HypC is a small bacterial protein that helps hydrogenases mature. The site addressed here combined a patch of β-strand with the neighbouring loops and the N-terminus, offering both hydrophobic side chains and exposed backbone.

Target sequence: MCMAVPSRITAIDNGIATVEAFGALRTTSLMLLDGEVAVGDYVLLGPGGSFAAEKVDPETAAEALAYLTEVLATGQA

Starting minibinder, 92 residues: SPVTKRELKEAIAMAKEQIRTLKELLEKFKARAGDNPRINFIIMYIQMLIRMLERMLKELEKGDPSREFLDGAQDDLADIAIHIKMIEAILQ

In silico complex, binder last:
């Protein structure tokens, strides 16, 4: 898996975020991020998903999600 | 279960090796970059992985990570190893 899927933070509790991508919820640790994040922000998860690796701006997240949505809808890689 | 010294040493060693490998790959891709968007995306992805690994290594080197942190680090290290192989294949 070479892609980092942008995931939207829906809740934060003690440095653990609940994030949403494509309707699925998962948890990830915010421990390795520089700076602060809030509910509504987007992050890129690391390859295993245990840690958020980077905060991304909403425009970048929207573009990446639109691309991934197209790929999933068409079955194209 | 408590984090063992063996587990911690192995995770530190793996993170260091992956950082070294990714920095070498980064330089190889930068040498090819030009204005190729696919290569530039790979460069950005490698840089993200390096920063994440450097922050992970810093936490591991404190010597007292939680079991939860070490388990997450080990999972990410395993997946990063797979991603490194995929990135290496692109150079061929």
């Amino acid at each position: 898996m070479c892609m980092a899927v942008p995931s939207r933070i829906t809740a934060i509790d003690n440095g653990i975020a609940t994030v949403e991508a494509f309707g699925a919820l998962r948890t990830t640790s915010l421990m390795l991020l520089d700076g602060e994040v809030a509910v509504g922000d987007y992050v890129l998860l690391g390859p295993g998903g245990s840690f958020a690796a980077e905060k991304v701006d909403p425009e970048t997240a929207a573009e990446a999600l639109a691309y991934l949505t197209e790929v999933l809808a068409t079955g194209q890689a | 279960s408590p984090v063992t010294k063996r587990e911690l040493k192995e995770a530190i060693a793996m993170a260091k090796e992956q950082i070294r490998t990714l920095k070498e790959l980064l330089e190889k891709f930068k040498a090819r970059a030009g204005d190729n968007p696919r290569i530039n995306f790979i460069i950005m992805y490698i840089q993200m992985l390096i920063r994440m690994l450097e922050r992970m290594l810093k936490e591991l080197e404190k010597g007292d990570p939680s079991r939860e942190f070490l388990d997450g680090a080990q999972d990410d290290l395993a997946d990063i190893a797979i991603h490194i192989k995929m990135i290496e294949a692109i150079l061929q």

All structures and binding outcomes here were computed, and none has been checked by experiment.

At the start, the binder's helix 2 lay across the target's strand residues Leu44, Ala53 and Glu54 and reached the loop bearing Met31, Leu32 and Asp34. Helix 3 ran from that loop along the target's Pro47 to Phe51 stretch and on to its N-terminus. Each mutant was made from the current lead, initially the starting design, and judged against it.

## Mutant 1: M56Y/E59F

What M56Y/E59F produced was weaker predicted binding. On helix 2, Met56 had rested on the target's Leu32, and Glu59 on its Met31. The mutant could not be placed reliably, so crowding of that loop by the new rings was only a guess, and neither swap could be blamed alone.

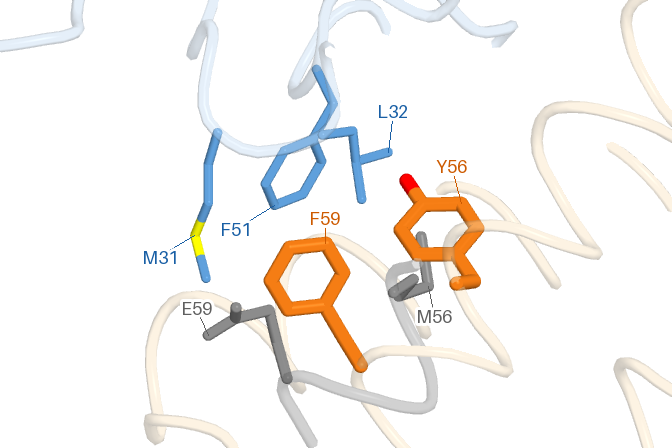
M56Y/E59F, with old side chains in gray, new ones in orange, and the target's Met31, Leu32 and Phe51 in blue. Only one of the repeated predictions is pictured each time, with dashes for its possible hydrogen bonds; the text counts only contacts that most of the models share.

## Mutant 2: R55M

Predicted binding by the R55M mutant trailed that of the current lead. Arg55, on helix 2, had lain against target Leu32, hydrogen-bonded to the backbone of Leu32 and Ala53, and formed a salt bridge with Asp34. No dependable pose emerged with methionine. It keeps a long, greasy stem but lacks the charge and hydrogen-bond donors, which suggested that arginine's polar head mattered.

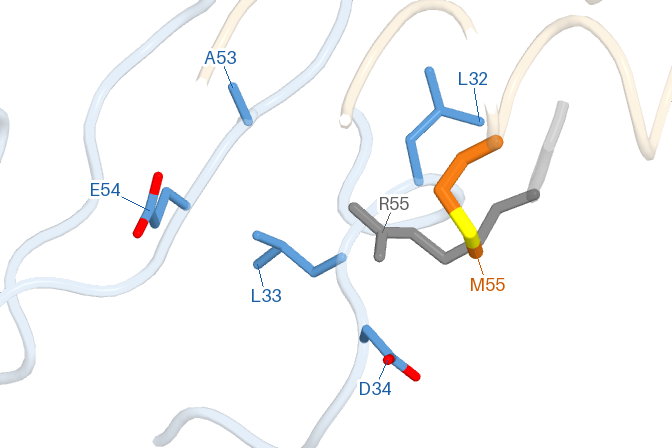
R55M beside the target's Leu32, Asp34, Ala53 and Glu54.

## Mutant 3: M48H/M86V

The M48H/M86V mutant's modelled grip was far looser than before. Met48 of helix 2 had covered the target's Leu44, Ala53 and Glu54, while Met86 of helix 3 had met its Met1. A rigid, polar histidine may have suited the strand patch poorly, but the docking was uncertain and valine's share unknown.

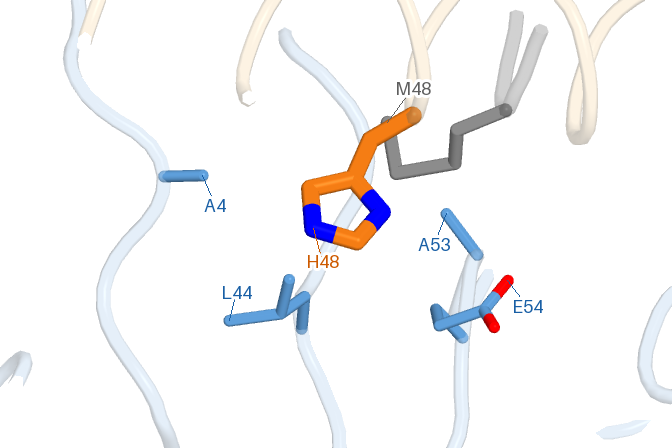
M48H with the target's Ala4, Leu44, Ala53 and Glu54.

## Mutant 4: R55E/F69D

R55E/F69D was predicted to leave the binder much less able to bind, and gave no convincing complex. Glutamate would put a negative charge where Arg55 had paired with target Asp34. Aspartate removed the helix 3 ring that had nestled among the target's Met31, Leu32 and Phe51. Either change could plausibly have been costly.

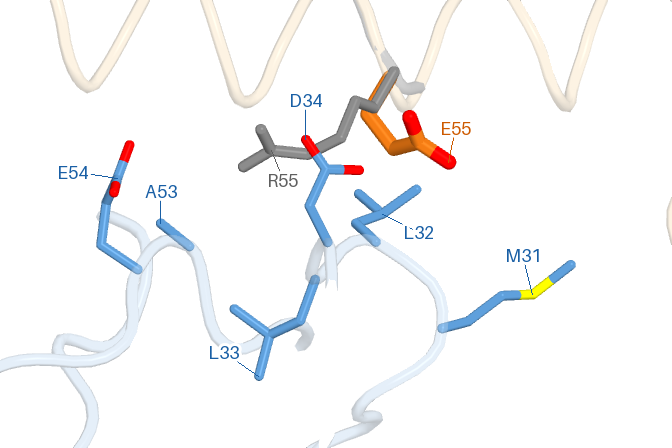
R55E, overlaid on the earlier design's pose, with the target's Leu32, Asp34 and Ala53.

## Mutant 5: A73E

When A73E was introduced, computed binding declined sharply. Ala73, on helix 3, had only grazed the target's Phe51. With no trustworthy pose to inspect, my reading was that a long, charged side chain could not be accommodated beside that ring. A residue that contributes little contact may still need to be small or nonpolar.

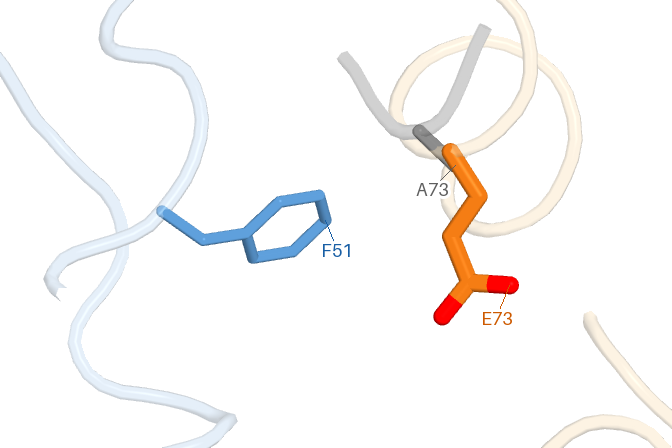
A73E next to the target's Phe51.

## Mutant 6: Y45F/F69M

Y45F/F69M gave weaker predicted binding. Tyr45 of helix 2 had just brushed the target's Cys2, Ala4 and Pro47, whereas binder Phe69 had been well seated on Met31, Leu32 and Phe51. Losing that ring seemed a likelier cause than losing the tyrosine hydroxyl, but the swaps came together and their new contacts were unresolved.

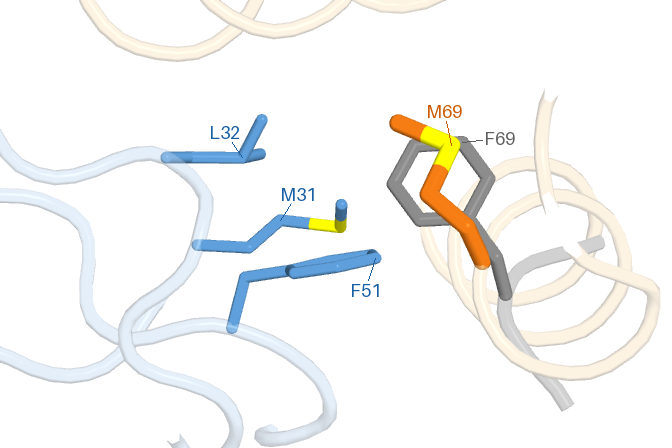
F69M with the target's Met31, Leu32 and Phe51.

## Mutant 7: M86L

Computed binding by the M86L mutant resembled that of the current lead. Near the end of helix 3, methionine had packed against target Met1, and the shorter leucine hardly reached it. That contact at the rim apparently counted for little, and the swap was not kept.

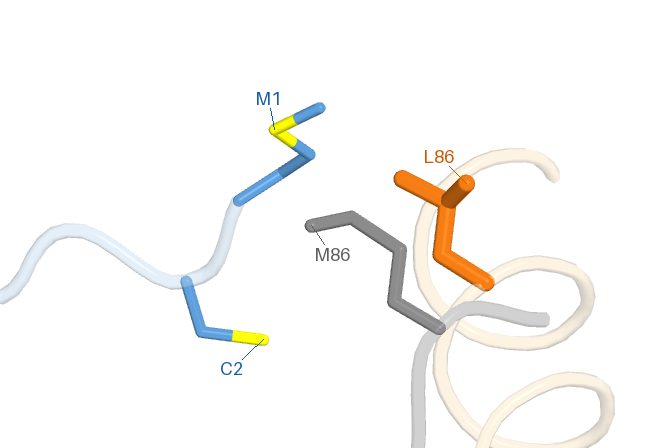
M86L near the target's Met1 and Cys2.

## Mutant 8: D76Y/D79Y

The D76Y/D79Y mutant's predicted hold on the target was much looser. On helix 3, Asp76 had hydrogen-bonded to the backbone of target Gly48, Gly49 and Ser50, and Asp79 had leaned on the target's Pro47 and Gly48. Two tyrosines may have been too bulky for so close an approach, though no reliable structure showed this.

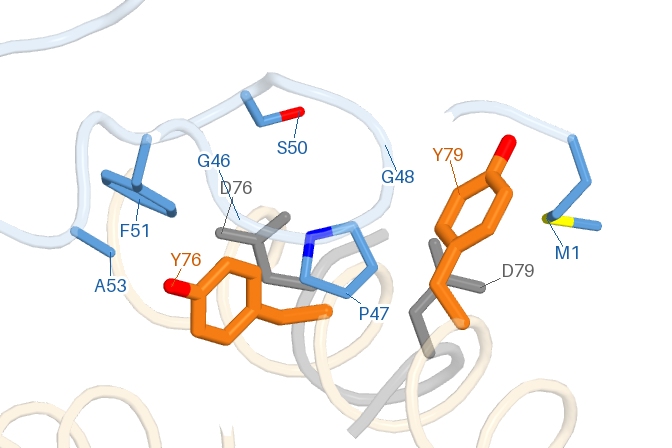
D76Y/D79Y with the target's Pro47, Gly48, Ser50 and Phe51.

## Mutant 9: D76T

D76T was predicted to leave the binder far better able to bind, and this mutant became the current lead. Asp76's hydrogen bonds to the target loop disappeared, Thr76 only skimmed the target's Pro47, Ser50 and Phe51, and binder Asp79 lost touch with target Gly48. The contacts alone did not explain the gain. Perhaps stripping water from a carboxylate had cost more than its hydrogen bonds repaid, a penalty that a small, neutral threonine would ease.

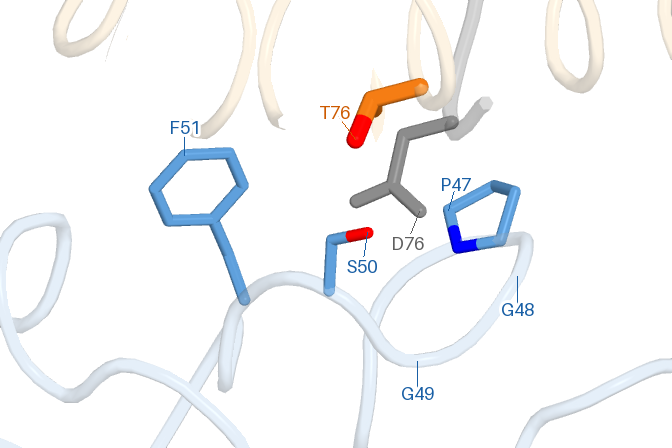
D76T against the target loop from Pro47 to Phe51.

## Mutant 10: M48Y/F69I

With M48Y/F69I introduced into the new lead, predicted binding declined steeply. Binder Met48 had been touching target Ala53 and Glu54; Tyr48 kept both and added packing and backbone hydrogen bonds at Leu44 and Gly46. The binder's Phe41 and Met56 also picked up target Met3 and Phe51, respectively. Ile69, however, held only target Met31, letting go of Leu32 and Phe51. That loss may have outweighed the additions, or the tyrosine may have carried its own cost.

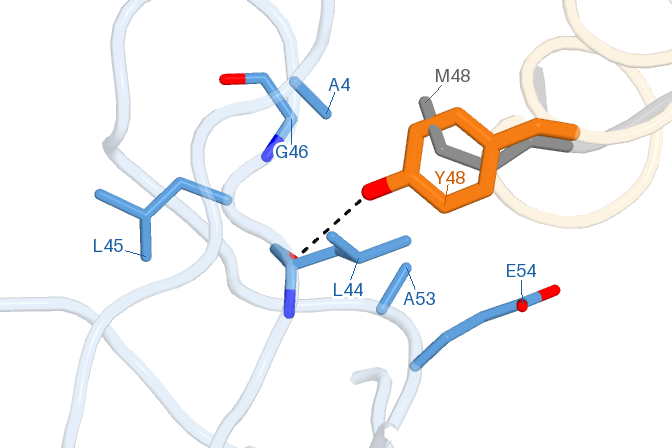
M48Y with the target's Leu44, Gly46, Ala53 and Glu54.

## Mutant 11: L49M/E59F

What L49M/E59F produced was essentially unaltered predicted binding. On helix 2, Met49 sat on target Pro47 as leucine had, and Phe59 reached target Leu32 as well as Met31. Binder Asp79 regained target Gly48. Neither swap was kept, but their tolerance hinted that M56Y had been the trouble in the first mutant, albeit in a different background.

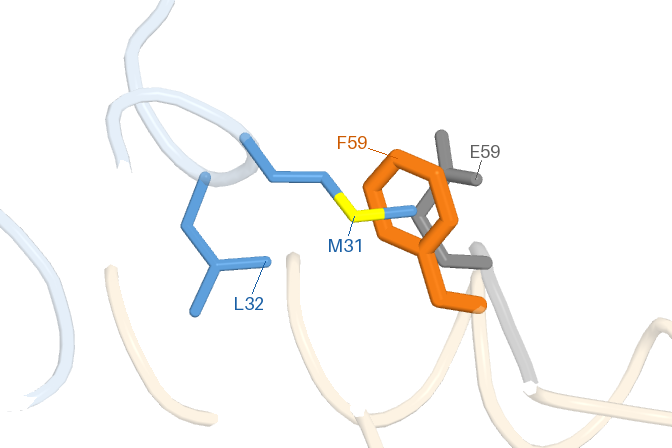
E59F beside the target's Met31 and Leu32.

## Mutant 12: R55L/T76Y

Modelled binding by R55L/T76Y fell far behind that of the current lead, with no credible docking. Leucine could not supply Arg55's bonds to the target backbone or its salt bridge to Asp34. Tyrosine put a large ring where Thr76 had lightly met the target's Pro47 loop. Both may have contributed.

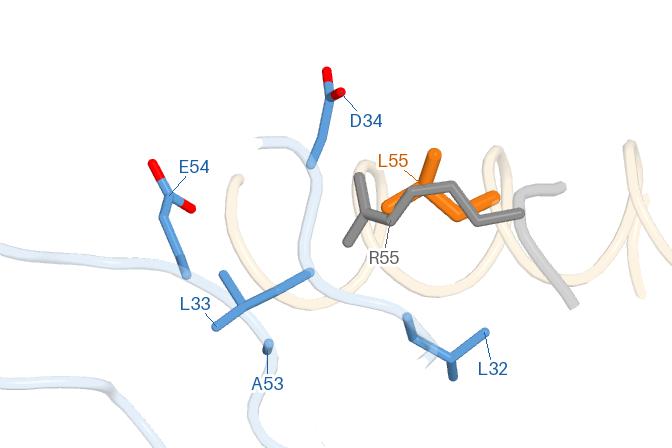
R55L with the target's Leu32, Asp34 and Ala53.

## Mutant 13: M48L/T76H

The M48L/T76H mutant's computed grip was far looser than before, and its placement was unclear. Branched leucine may have followed the target's Ala53 and Glu54 less readily than flexible Met48, and histidine may have crowded the target loop beside binder position 76. The two effects could not be separated.

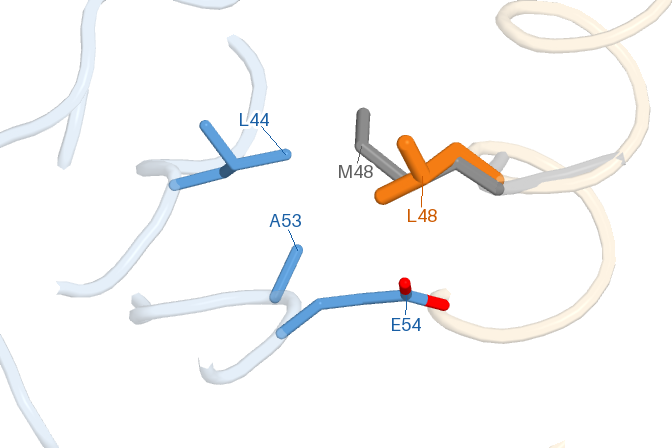
M48L, superposed on the earlier design's pose, with the target's Leu44, Ala53 and Glu54.

## Mutant 14: R55E/A73Q

R55E/A73Q was expected to leave the binder much less able to bind. Its geometry remained undefined, but the chemistry echoed earlier mutants. Binder position 55 again lost its hydrogen-bond donors and reversed its charge near target Asp34, while position 73 again gained a long polar side chain near target Phe51.

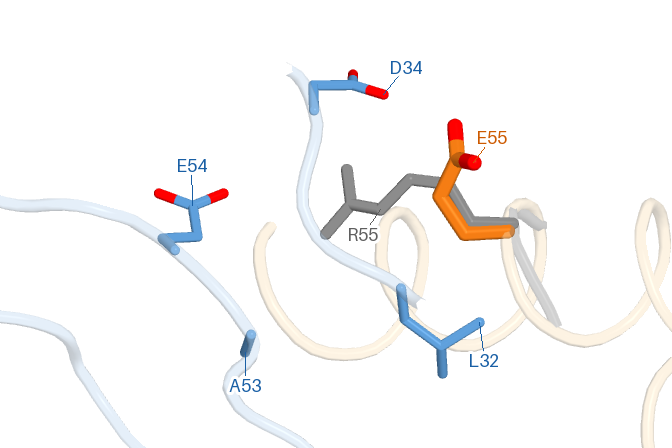
R55E, laid onto the earlier design's pose, with the target's Leu32, Asp34, Ala53 and Glu54.

## Mutant 15: G72I

When G72I went into the current lead, predicted binding held steady. On helix 3, glycine had scarcely met the target's Ser50 and Phe51, and isoleucine packed against both. Binder Met56 and Thr76 also settled onto target Phe51, while binder Glu68 replaced Glu59 against target Met31. The added packing brought no clear benefit, so glycine stayed.

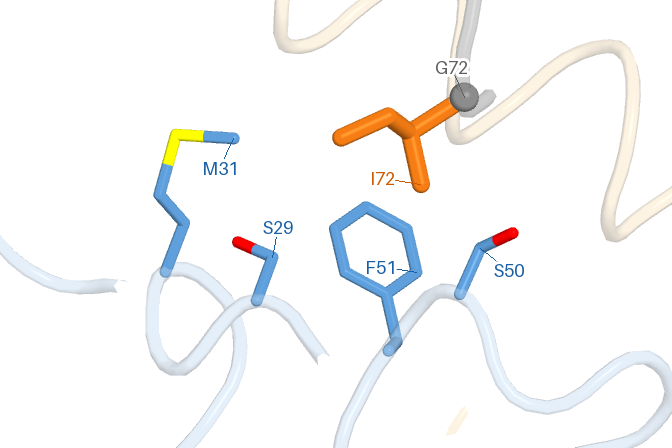
G72I with the target's Ser29, Met31, Ser50 and Phe51.

## Mutant 16: L49G

L49G yielded weaker predicted binding. Binder Leu49 had covered target Pro47, whereas glycine made no lasting contact. The binder's Met52 shifted onto that proline and left the target's Leu32 and Phe51, as though filling the hole at the expense of its own partners. Glycine may also have made helix 2 less stable.

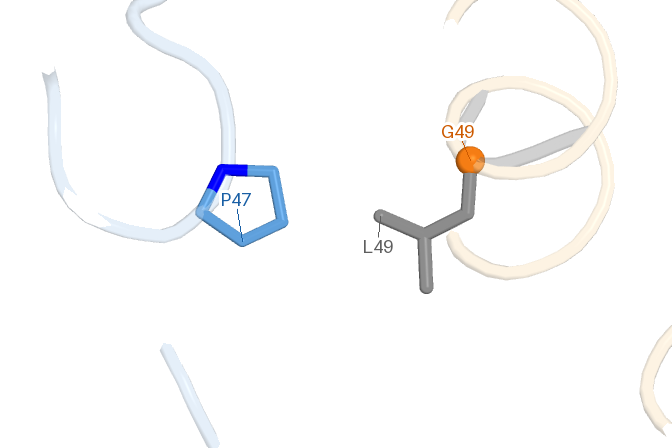
L49G opposite the target's Pro47.

## Mutant 17: M48Y/F69W

Predicted binding by M48Y/F69W trailed the current lead's by a wide margin. Tyr48 again hydrogen-bonded to the backbone of target Leu44 and Gly46, and its packing extended to Ala4. Trp69 kept target Met31 and Phe51 but missed Leu32. Binder Tyr45 and Met56 gained target Met3 and Phe51, respectively, and binder Glu59 left Met31. Both Tyr48 mutants had thus lost the contact between position 69 and target Leu32, so either that loss or the tyrosine could have been responsible.

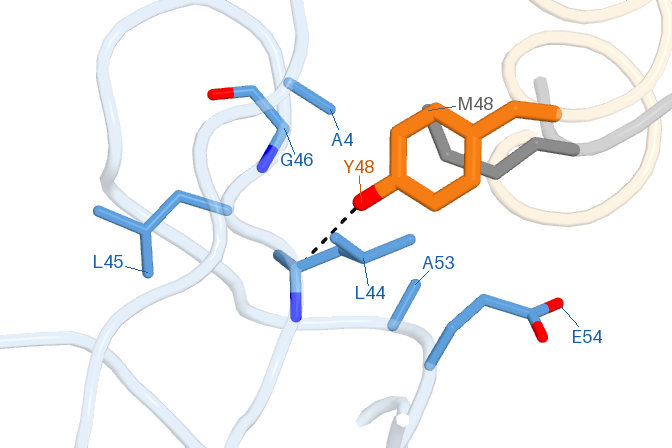
M48Y among the target's Ala4, Leu44, Gly46, Ala53 and Glu54.

## Mutant 18: M52L/D79N

M52L/D79N was predicted to leave the binder better able to bind, and both swaps joined D76T in the current lead. On helix 2, Met52 had touched target Leu32, Gly46 and Phe51; leucine sat on Leu32 and Ala53. Asn79 kept target Pro47 and added Gly48, and binder Asp75 gained a hydrogen bond to target Ser50. A less flexible hydrophobe or less charge beside the loop could have helped, but neither was tested alone.

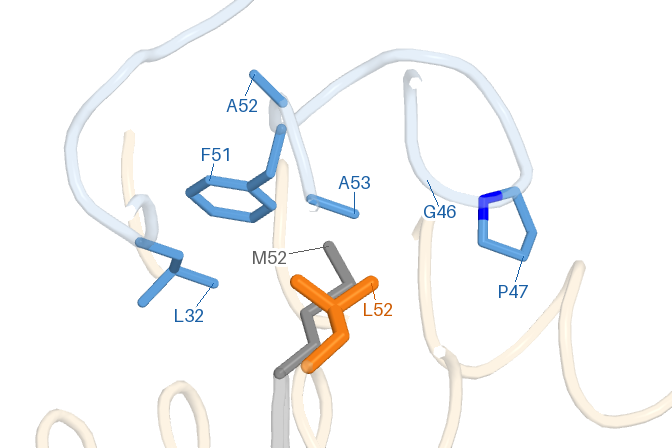
M52L with the target's Leu32, Gly46, Phe51 and Ala53.

## Mutant 19: R51N/T76W

Once R51N/T76W was introduced, computed binding dropped heavily, and no well-defined complex remained. Arg51 of helix 2 had formed a salt bridge with target Glu54, which neutral asparagine cannot do. Tryptophan probably overfilled the space where Thr76 had skirted the target's Pro47, Ser50 and Phe51, though the blame could not be divided.

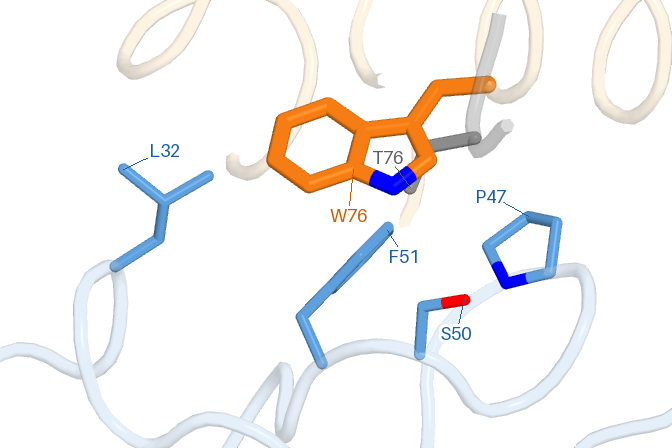
T76W with the target's Leu32, Pro47, Ser50 and Phe51.

## The resulting design

The best design was mutant 18, carrying M52L/D76T/D79N, with predicted binding far better than that of the start.

Final sequence: SPVTKRELKEAIAMAKEQIRTLKELLEKFKARAGDNPRINFIIMYIQMLIRLLERMLKELEKGDPSREFLDGAQDTLANIAIHIKMIEAILQ

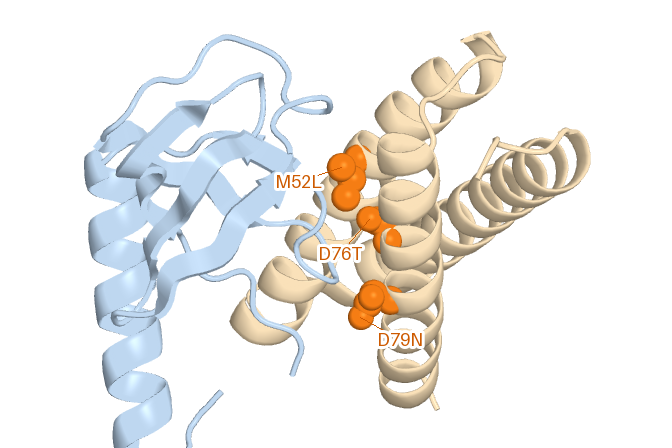
The final complex, with the target in pale blue, the binder in pale orange, and the side chains changed by M52L/D76T/D79N as orange spheres.

The predictions favored a hydrophobic binder face with a few polar anchors. On helix 2, Met48 covered the target's strand patch, Leu52 and Met56 met its Leu32, and position 49 needed a side chain such as leucine or methionine over its Pro47. Binder Arg55 bonded to the backbone of target Leu32 and Ala53, although its salt bridge to Asp34 was absent from the final model, and every mutant replacing it fared worse. Binder Arg51 paired with target Glu54.

On helix 3, the predictions favored phenylalanine at 69, spanning the target's Met31, Leu32 and Phe51, and alanine at 73. Binder Ile80 and His83 rested on target Pro47, and Asp75 bonded to target Ser50. Directly against that loop, compact neutral residues did best: clearly threonine at 76, and possibly asparagine at 79. Positions 59, 72 and 86 showed some latitude. The things to avoid were glycine at 49, acids at 73 or 76 and, on the evidence of paired swaps only, rings at 76 and replacements for Met48 or Phe69. Extra contacts alone were no guarantee of better predicted binding.